The target, a Hyphomicrobiales protein annotated as signal recognition particle (possibly a single domain): MNKLVMIGMTFLLLGANAQAQDFEMMQLAQNLGDVLASEEPCGLTYDQDAIAAFIADKVPADDMGFNSDLSTMTMGASYMFANMSGSQKTAHCAQTERVAKSYGFIQ

The starting design, a 78-residue minibinder: DLFSDFSPEEQEFFRKILRRYRDYGGERFYELIYEFLENGPDAFPDIIDALEDEGYSFEQIRELMSLFAYLYRKRRRQ

Predicted structure:
Amino acid sequence: MNKLVMIGMTFLLLGANAQAQDFEMMQLAQNLGDVLASEEPCGLTYDQDAIAAFIADKVPADDMGFNSDLSTMTMGASYMFANMSGSQKTAHCAQTERVAKSYGFIQ
Amino acid sequence: DLFSDFSPEEQEFFRKILRRYRDYGGERFYELIYEFLENGPDAFPDIIDALEDEGYSFEQIRELMSLFAYLYRKRRRQ
């Protein structure tokens, strides 16, 4: 295995995907914000230490913008939830529970 | 024109993302992007309402919020 070629290709791939990595962080902020915004209205109760651990695991320590992005996305998610019909809320809350379990926020 | 402030590489990246969300090419959609780029996240309630009126699902609107916020952030960092 040629480690020099693998290292060079890895750096090029990471550099070529810089916009994709930044966008993935924005999508993470959106997905997490939706789950967090839905806690109270869906009648869920999340483990606060699990939320902190999730962020520490998924968000690079030097990402200075993530918390601001998360706050923004949480606000938008709260607004969308308020616009849902009762049946849409029921379906959304069922999905939120599945996602929250996957993230480790609930049992 | 929407992407005139971005490099050609960035313009291609954003166009690929827009095609994935299947909302490019409509004049109303581009008006909403411009409104968001001008006003920022405070425009989300109005943008969300407009997208709902255009028939986008909440799942689509969530994905578009990511794209709009990303474009807004990228433009300001340049």

The site is largely helical. Target Phe23 meets Phe13 and Ile17 on the binder's first helix. Target Thr72, Met75, Gly76 and Tyr79 face the third helix, while the fourth runs from target Met80 past Gln30 and Asp34 to Met26 and Asp22.

All structures and binding effects here are computed, not measured. Each design is made from, and compared with, the best so far, called the reference.

## Design 1: S66A and Y70L

Together, S66A and Y70L are predicted to boost binding. Both lie on the fourth helix, against target Phe23. Leu70 gives up the tyrosine's hydrogen bond to the backbone of target Gln19 and its contact with Met26, but still meets Asp22 and Phe23. Shedding hydroxyl groups may suit this aromatic patch. Both mutations enter the reference.

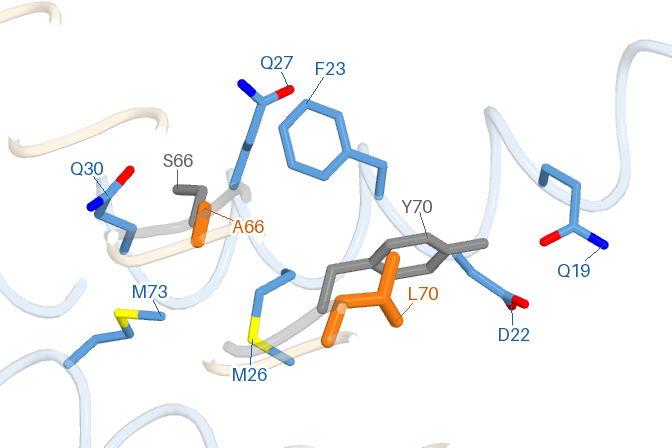
Y70L and S66A near target Gln19, Asp22, Phe23 and Met26, with old side chains gray, new ones orange and target residues blue. Each close-up shows one of several predicted models, with close polar atoms joined by dashes; the text goes by what most predictions agree on, which may be fewer bonds.

## Design 2: A69V and K74S

The A69V, K74S design is a poorer predicted binder. Val69 adds target Met73 to the alanine's contact with Met26, but Ser74 loses the lysine's packing and salt bridge with target Asp22. That loss may outweigh the gain, and the reference stands.

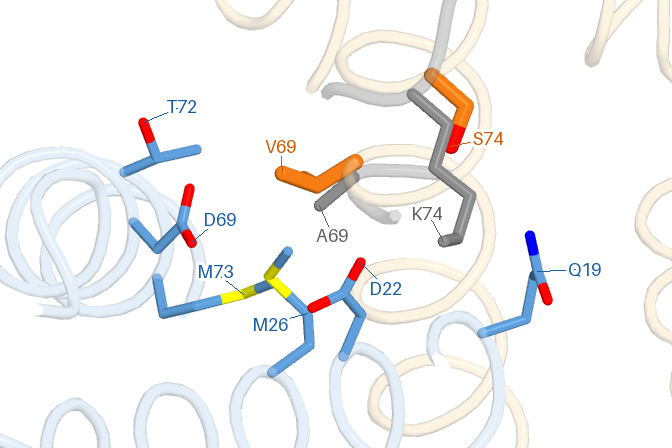
A69V and K74S with target Asp22, Met26 and Met73.

## Design 3: E63T and K74Q

Combining E63T with K74Q is predicted to diminish binding. Binder position 63 only grazes target Phe23, before and after. Neutral Gln74 forms no salt bridge and hardly reaches target Asp22, making it the likelier cause. Neither mutation is kept.

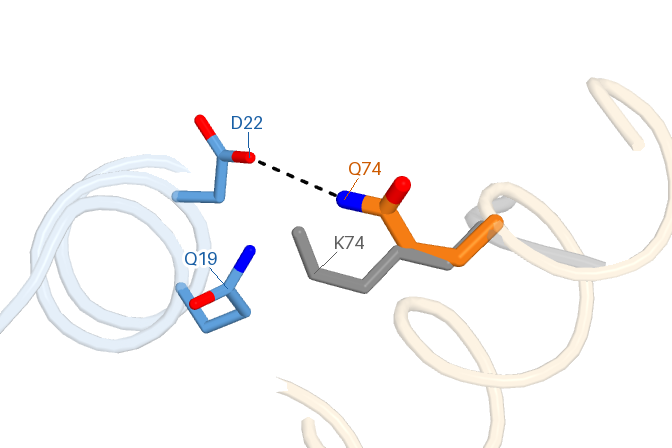
K74Q beside target Gln19 and Asp22.

## Design 4: E9R and A66S

E9R with A66S makes a poorer predicted binder. On the first helix, Glu9 brushes target Gln19, whereas Arg9 finds no lasting partner. Ser66 adds contact with target Met26 and a hydrogen bond to Gln30, but binder Met65 leaves target Met80. A new hydrogen bond need not repay the cost of burying a hydroxyl. The reference is unchanged.

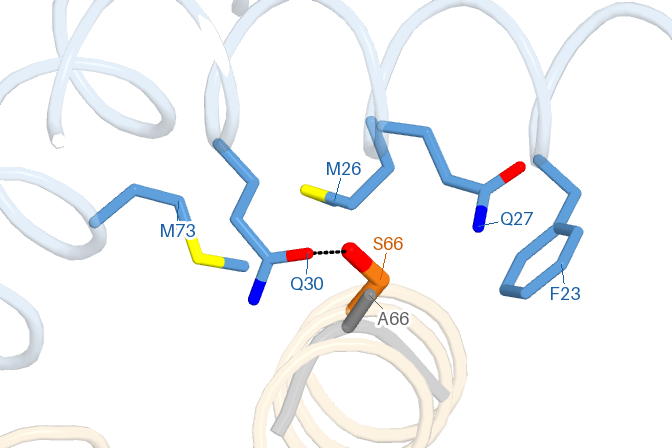
A66S among target Phe23, Met26 and Gln30.

## Design 5: I61F and R62H

I61F and R62H are predicted to diminish binding sharply, and are discarded. In the reference, Ile61 and Arg62 both rest on target Met80, and the arginine also bonds to target Gln30, Asn31 and Asp34. The mutant cannot be placed reliably on the target, so crowding by phenylalanine and loss of the salt bridge remain conjectures.

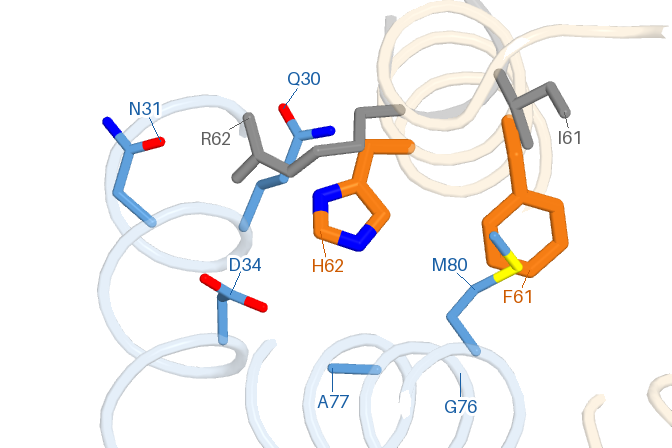
R62H and I61F with target Gln30, Asn31, Asp34 and Met80.

## Design 6: F13I and R62F

With F13I and R62F, the design is a far poorer predicted binder. Ile13 retains target Phe23 but loses Gln19 and Ala20. Phe62 reaches target Met73 and Ala77, yet cannot pair with the charge of Asp34. The binder shifts, pulling its Ile17 and Ala66 off target Phe23 and bringing its Glu10 near the like-charged target Asp22. The reference holds.

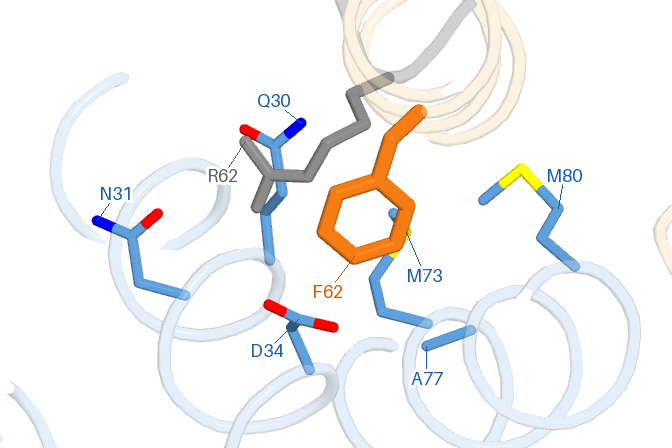
R62F among target Gln30, Asp34, Met73, Ala77 and Met80.

## Design 7: D49V and M65E

The pair D49V and M65E is predicted to diminish binding greatly. Val49, on the third helix, loses the aspartate's hydrogen bond and packing with target Tyr79. Glu65 trades the methionine's seat on target Gly76 and Met80 for a hydrogen bond to Gln30, and binder Ile61 and Arg62 also leave Met80. A carboxylate probably fits this nonpolar surface badly. Both are dropped.

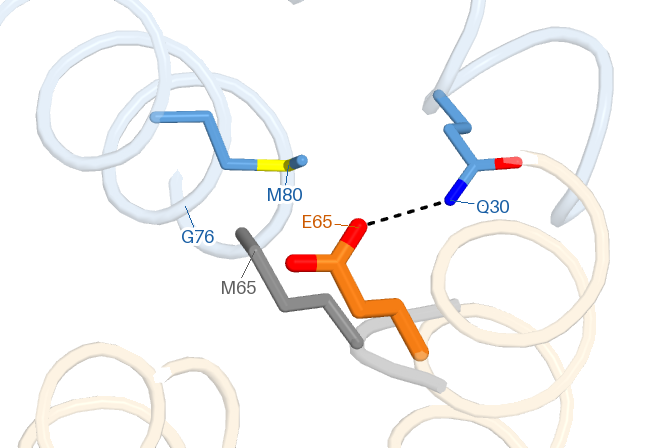
M65E with target Gln30, Gly76 and Met80.

## Design 8: R62K and A69L

R62K and A69L yield a better predicted binder. Lys62 forgoes the arginine's hydrogen bonds but preserves the salt bridge to target Asp34 and the packing on Gln30 and Met80. Leu69 extends beyond target Met26 to Asp69, Thr72 and Met73, and binder Met65 now meets target Met73 too. Fuller hydrophobic packing with the charge preserved plausibly explains the gain. This design becomes the reference.

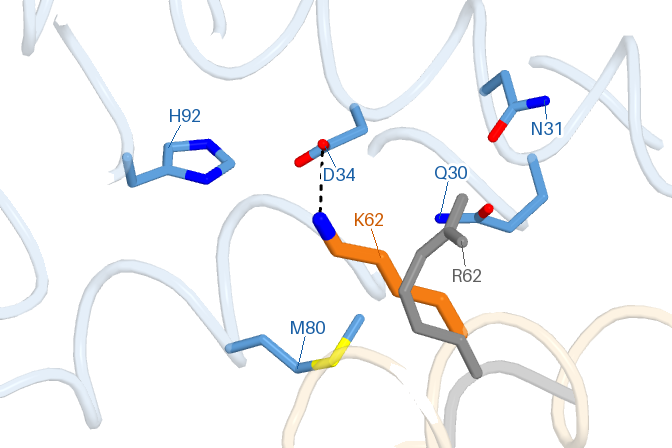
R62K beside target Gln30, Asn31, Asp34 and Met80.

## Design 9: P41A and F58G

Introducing P41A and F58G is predicted to diminish binding. Ala41 touches target Thr72 as the proline does. Phe58, on the fourth helix, covers target Met80, Asn83, Met84 and Gln88, whereas glycine only skims Met80. Removing the ring is the likelier cause, and the reference stays.

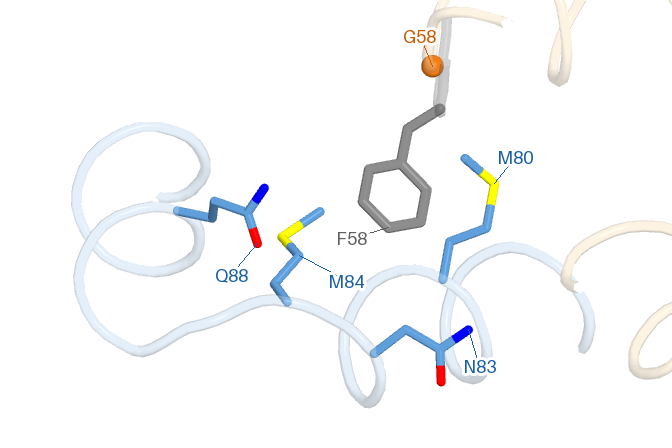
F58G with target Met80, Asn83, Met84 and Gln88.

## Design 10: F36Y and F58G

F36Y alongside F58G gives a much poorer predicted binder. Position 36, on the second helix, makes no stable target contact with either ring. Gly58 again uncovers the patch around target Met80, and binder Lys74 stops packing on target Asp22. The contacts do not clearly explain the steeper fall than in design 9. Neither mutation is retained.

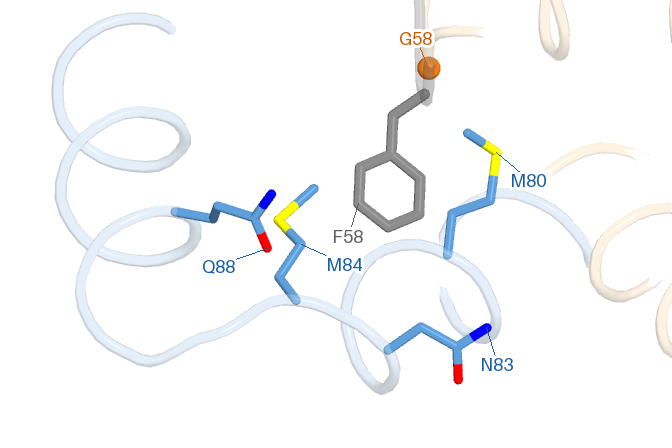
F58G facing target Met80, Asn83, Met84 and Gln88.

## Design 11: F36Y and M65L

Pairing F36Y with M65L is predicted to diminish binding. Tyr36 again has no steady partner. Met65 lies against target Met73, Gly76 and Met80, while Leu65 makes only glancing contacts. Hydrophobicity alone seems insufficient, and methionine's reach and flexibility may matter, though Tyr36 could act indirectly. The reference remains.

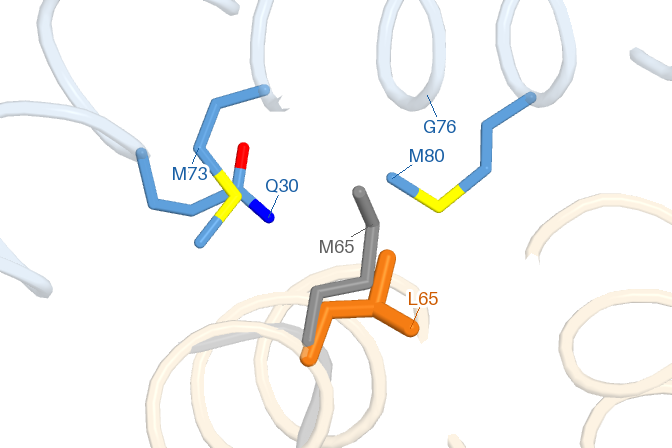
M65L among target Gln30, Met73, Gly76 and Met80.

## Design 12: E9M and K62V

The design carrying E9M and K62V is a far poorer predicted binder and is set aside. In the reference, Glu9 touches target Gly15 and hydrogen-bonds to the backbone of Ala16, while Lys62 pairs with target Asp34. Neither nonpolar replacement could supply those bonds, but no dependable arrangement of the complex emerges to confirm this explanation.

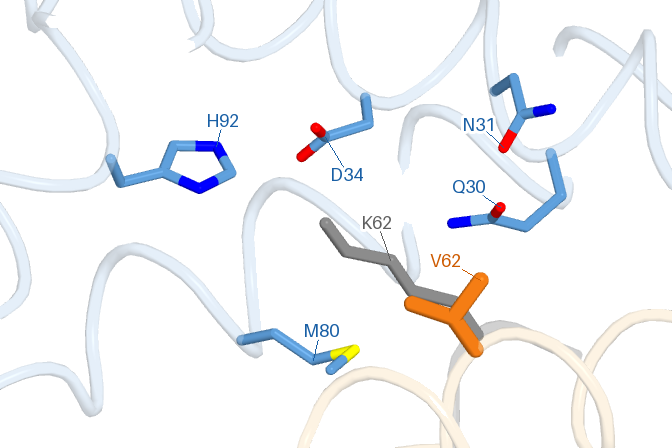
K62V with target Gln30, Asp34 and Met80.

## Design 13: A66G and L70A

A66G and L70A are predicted to diminish binding markedly. Ala66 now sits on target Met26 and Gln27, and Leu70 on target Asp22, Phe23 and Met26. Their smaller replacements scarcely touch the target, probably leaving a gap, and glycine may also loosen the helix. Neither is adopted.

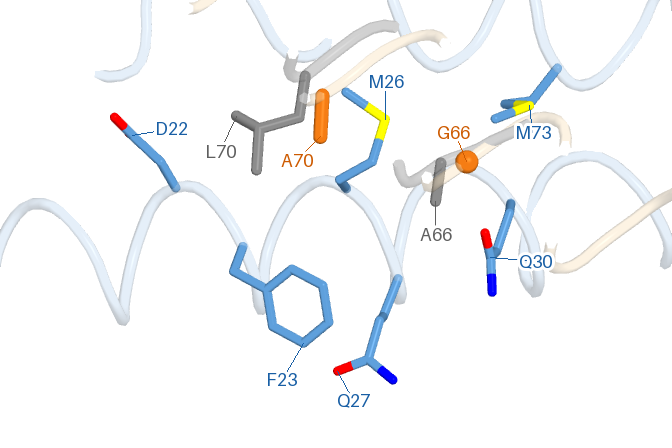
A66G and L70A near target Asp22, Phe23, Met26 and Gln27.

## Design 14: E9Y and A66F

A poorer predicted binder results from E9Y and A66F. Tyr9 packs on target Phe23 but abandons Gly15 and the hydrogen bond to Ala16. Phe66 meets the same target Met26 and Gln27 as alanine, while binder Met65 loses target Met73. The ring gains no new partner and may displace its neighbors. The reference is kept.

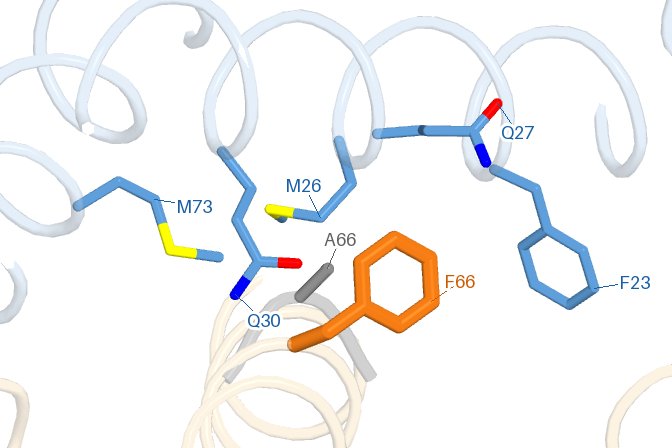
A66F among target Phe23, Met26, Gln27 and Met73.

## Design 15: E10Q and E52A

E10Q and E52A leave predicted binding essentially unchanged. Gln10 packs on target Gln19 just as glutamate does. Ala52, on the third helix, loses a hydrogen bond to target Asn83, as does binder Asp49. These bonds appear dispensable, perhaps because water can replace them. The reference continues.

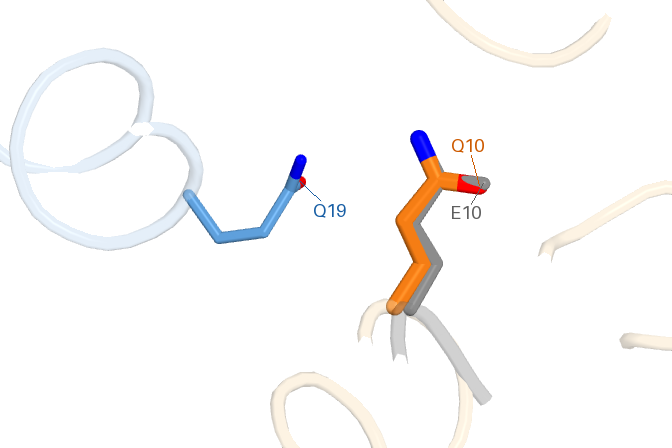
E10Q beside target Gln19.

## Design 16: P45E and K74F

With P45E and K74F, predicted binding stays about level, so the reference is retained. Glu45 keeps the proline's contact with target Tyr79 but not Met75. Phe74 loses the salt bridge yet packs on target Asp22 and Gln19. Unlike serine and glutamine here, it maintains firm contact, which may offset the missing charge.

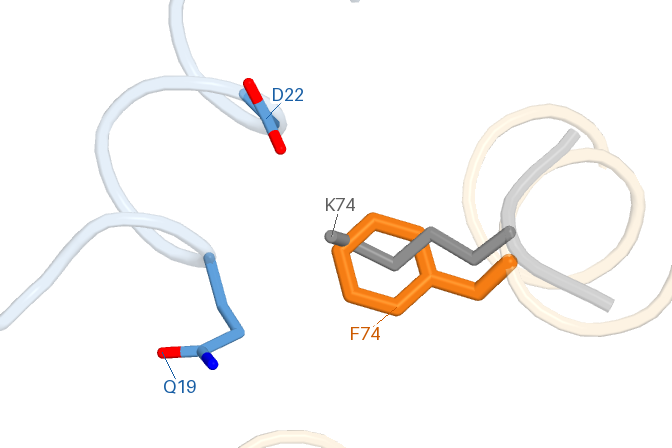
K74F with target Gln19 and Asp22.

## Design 17: M65Y and A66M

M65Y together with A66M is predicted to diminish binding severely, and both are rejected. The model finds no trustworthy placement for this binder. Enlarging adjacent side chains that face target Gly76 and Met26 may hold the fourth helix away from the surface.

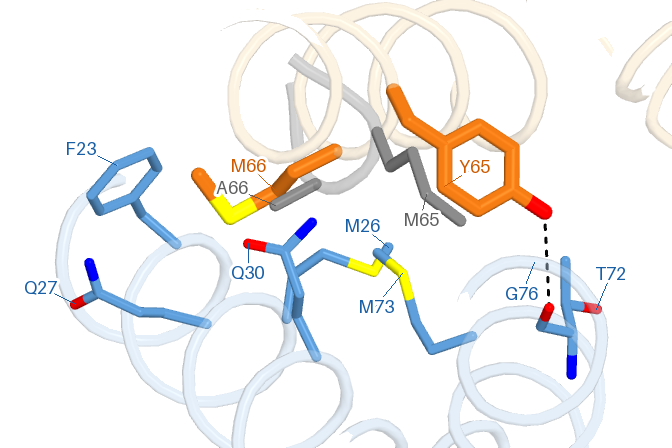
A66M and M65Y with target Met26, Gln27, Met73 and Gly76.

## What the target favors

Design 8 is the best overall. It carries S66A, Y70L, R62K and A69L, has a confidently modelled interface and is a better predicted binder than the starting design.

Its sequence: DLFSDFSPEEQEFFRKILRRYRDYGGERFYELIYEFLENGPDAFPDIIDALEDEGYSFEQIKELMALFLLLYRKRRRQ

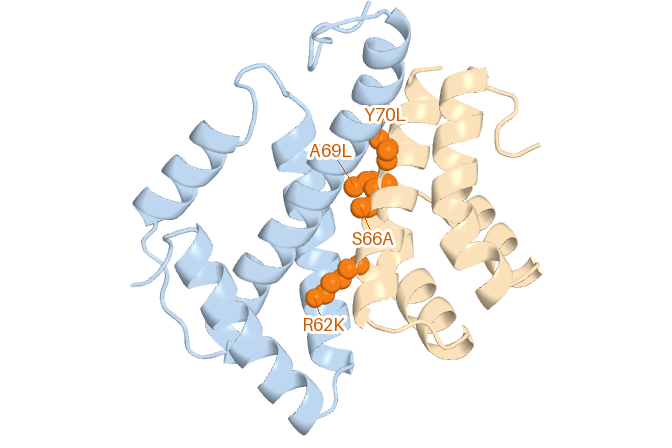
The final complex, with the target pale blue, the binder pale orange and side chains that differ from the start as orange spheres.

Mutations always came in pairs, so individual preferences are inferences. The predictions favor a closely fitted, mostly nonpolar fourth helix: aromatic Phe58 and aliphatic Ile61 over target Met80, flexible Met65 against target Met73 and Gly76, small Ala66 by target Met26, and leucines at binder positions 69 and 70 spanning target Met73, Met26 and Phe23.

Around this core, they favor a long, positive side chain at binder position 62 for target Asp34, and one at position 74 that stays against target Asp22, whether lysine or phenylalanine. Binder Phe13 on target Phe23, Asp49 on target Tyr79 and Glu9 by target Ala16 appear worth keeping, while positions 10, 45 and 52 seem more tolerant.

The predictions disfavor glycine at binder position 58 or 66, bulky residues at 66, a charge or ring at 65, an uncharged residue at 62, and trading nonpolar packing for a hydrogen bond to target Gln30.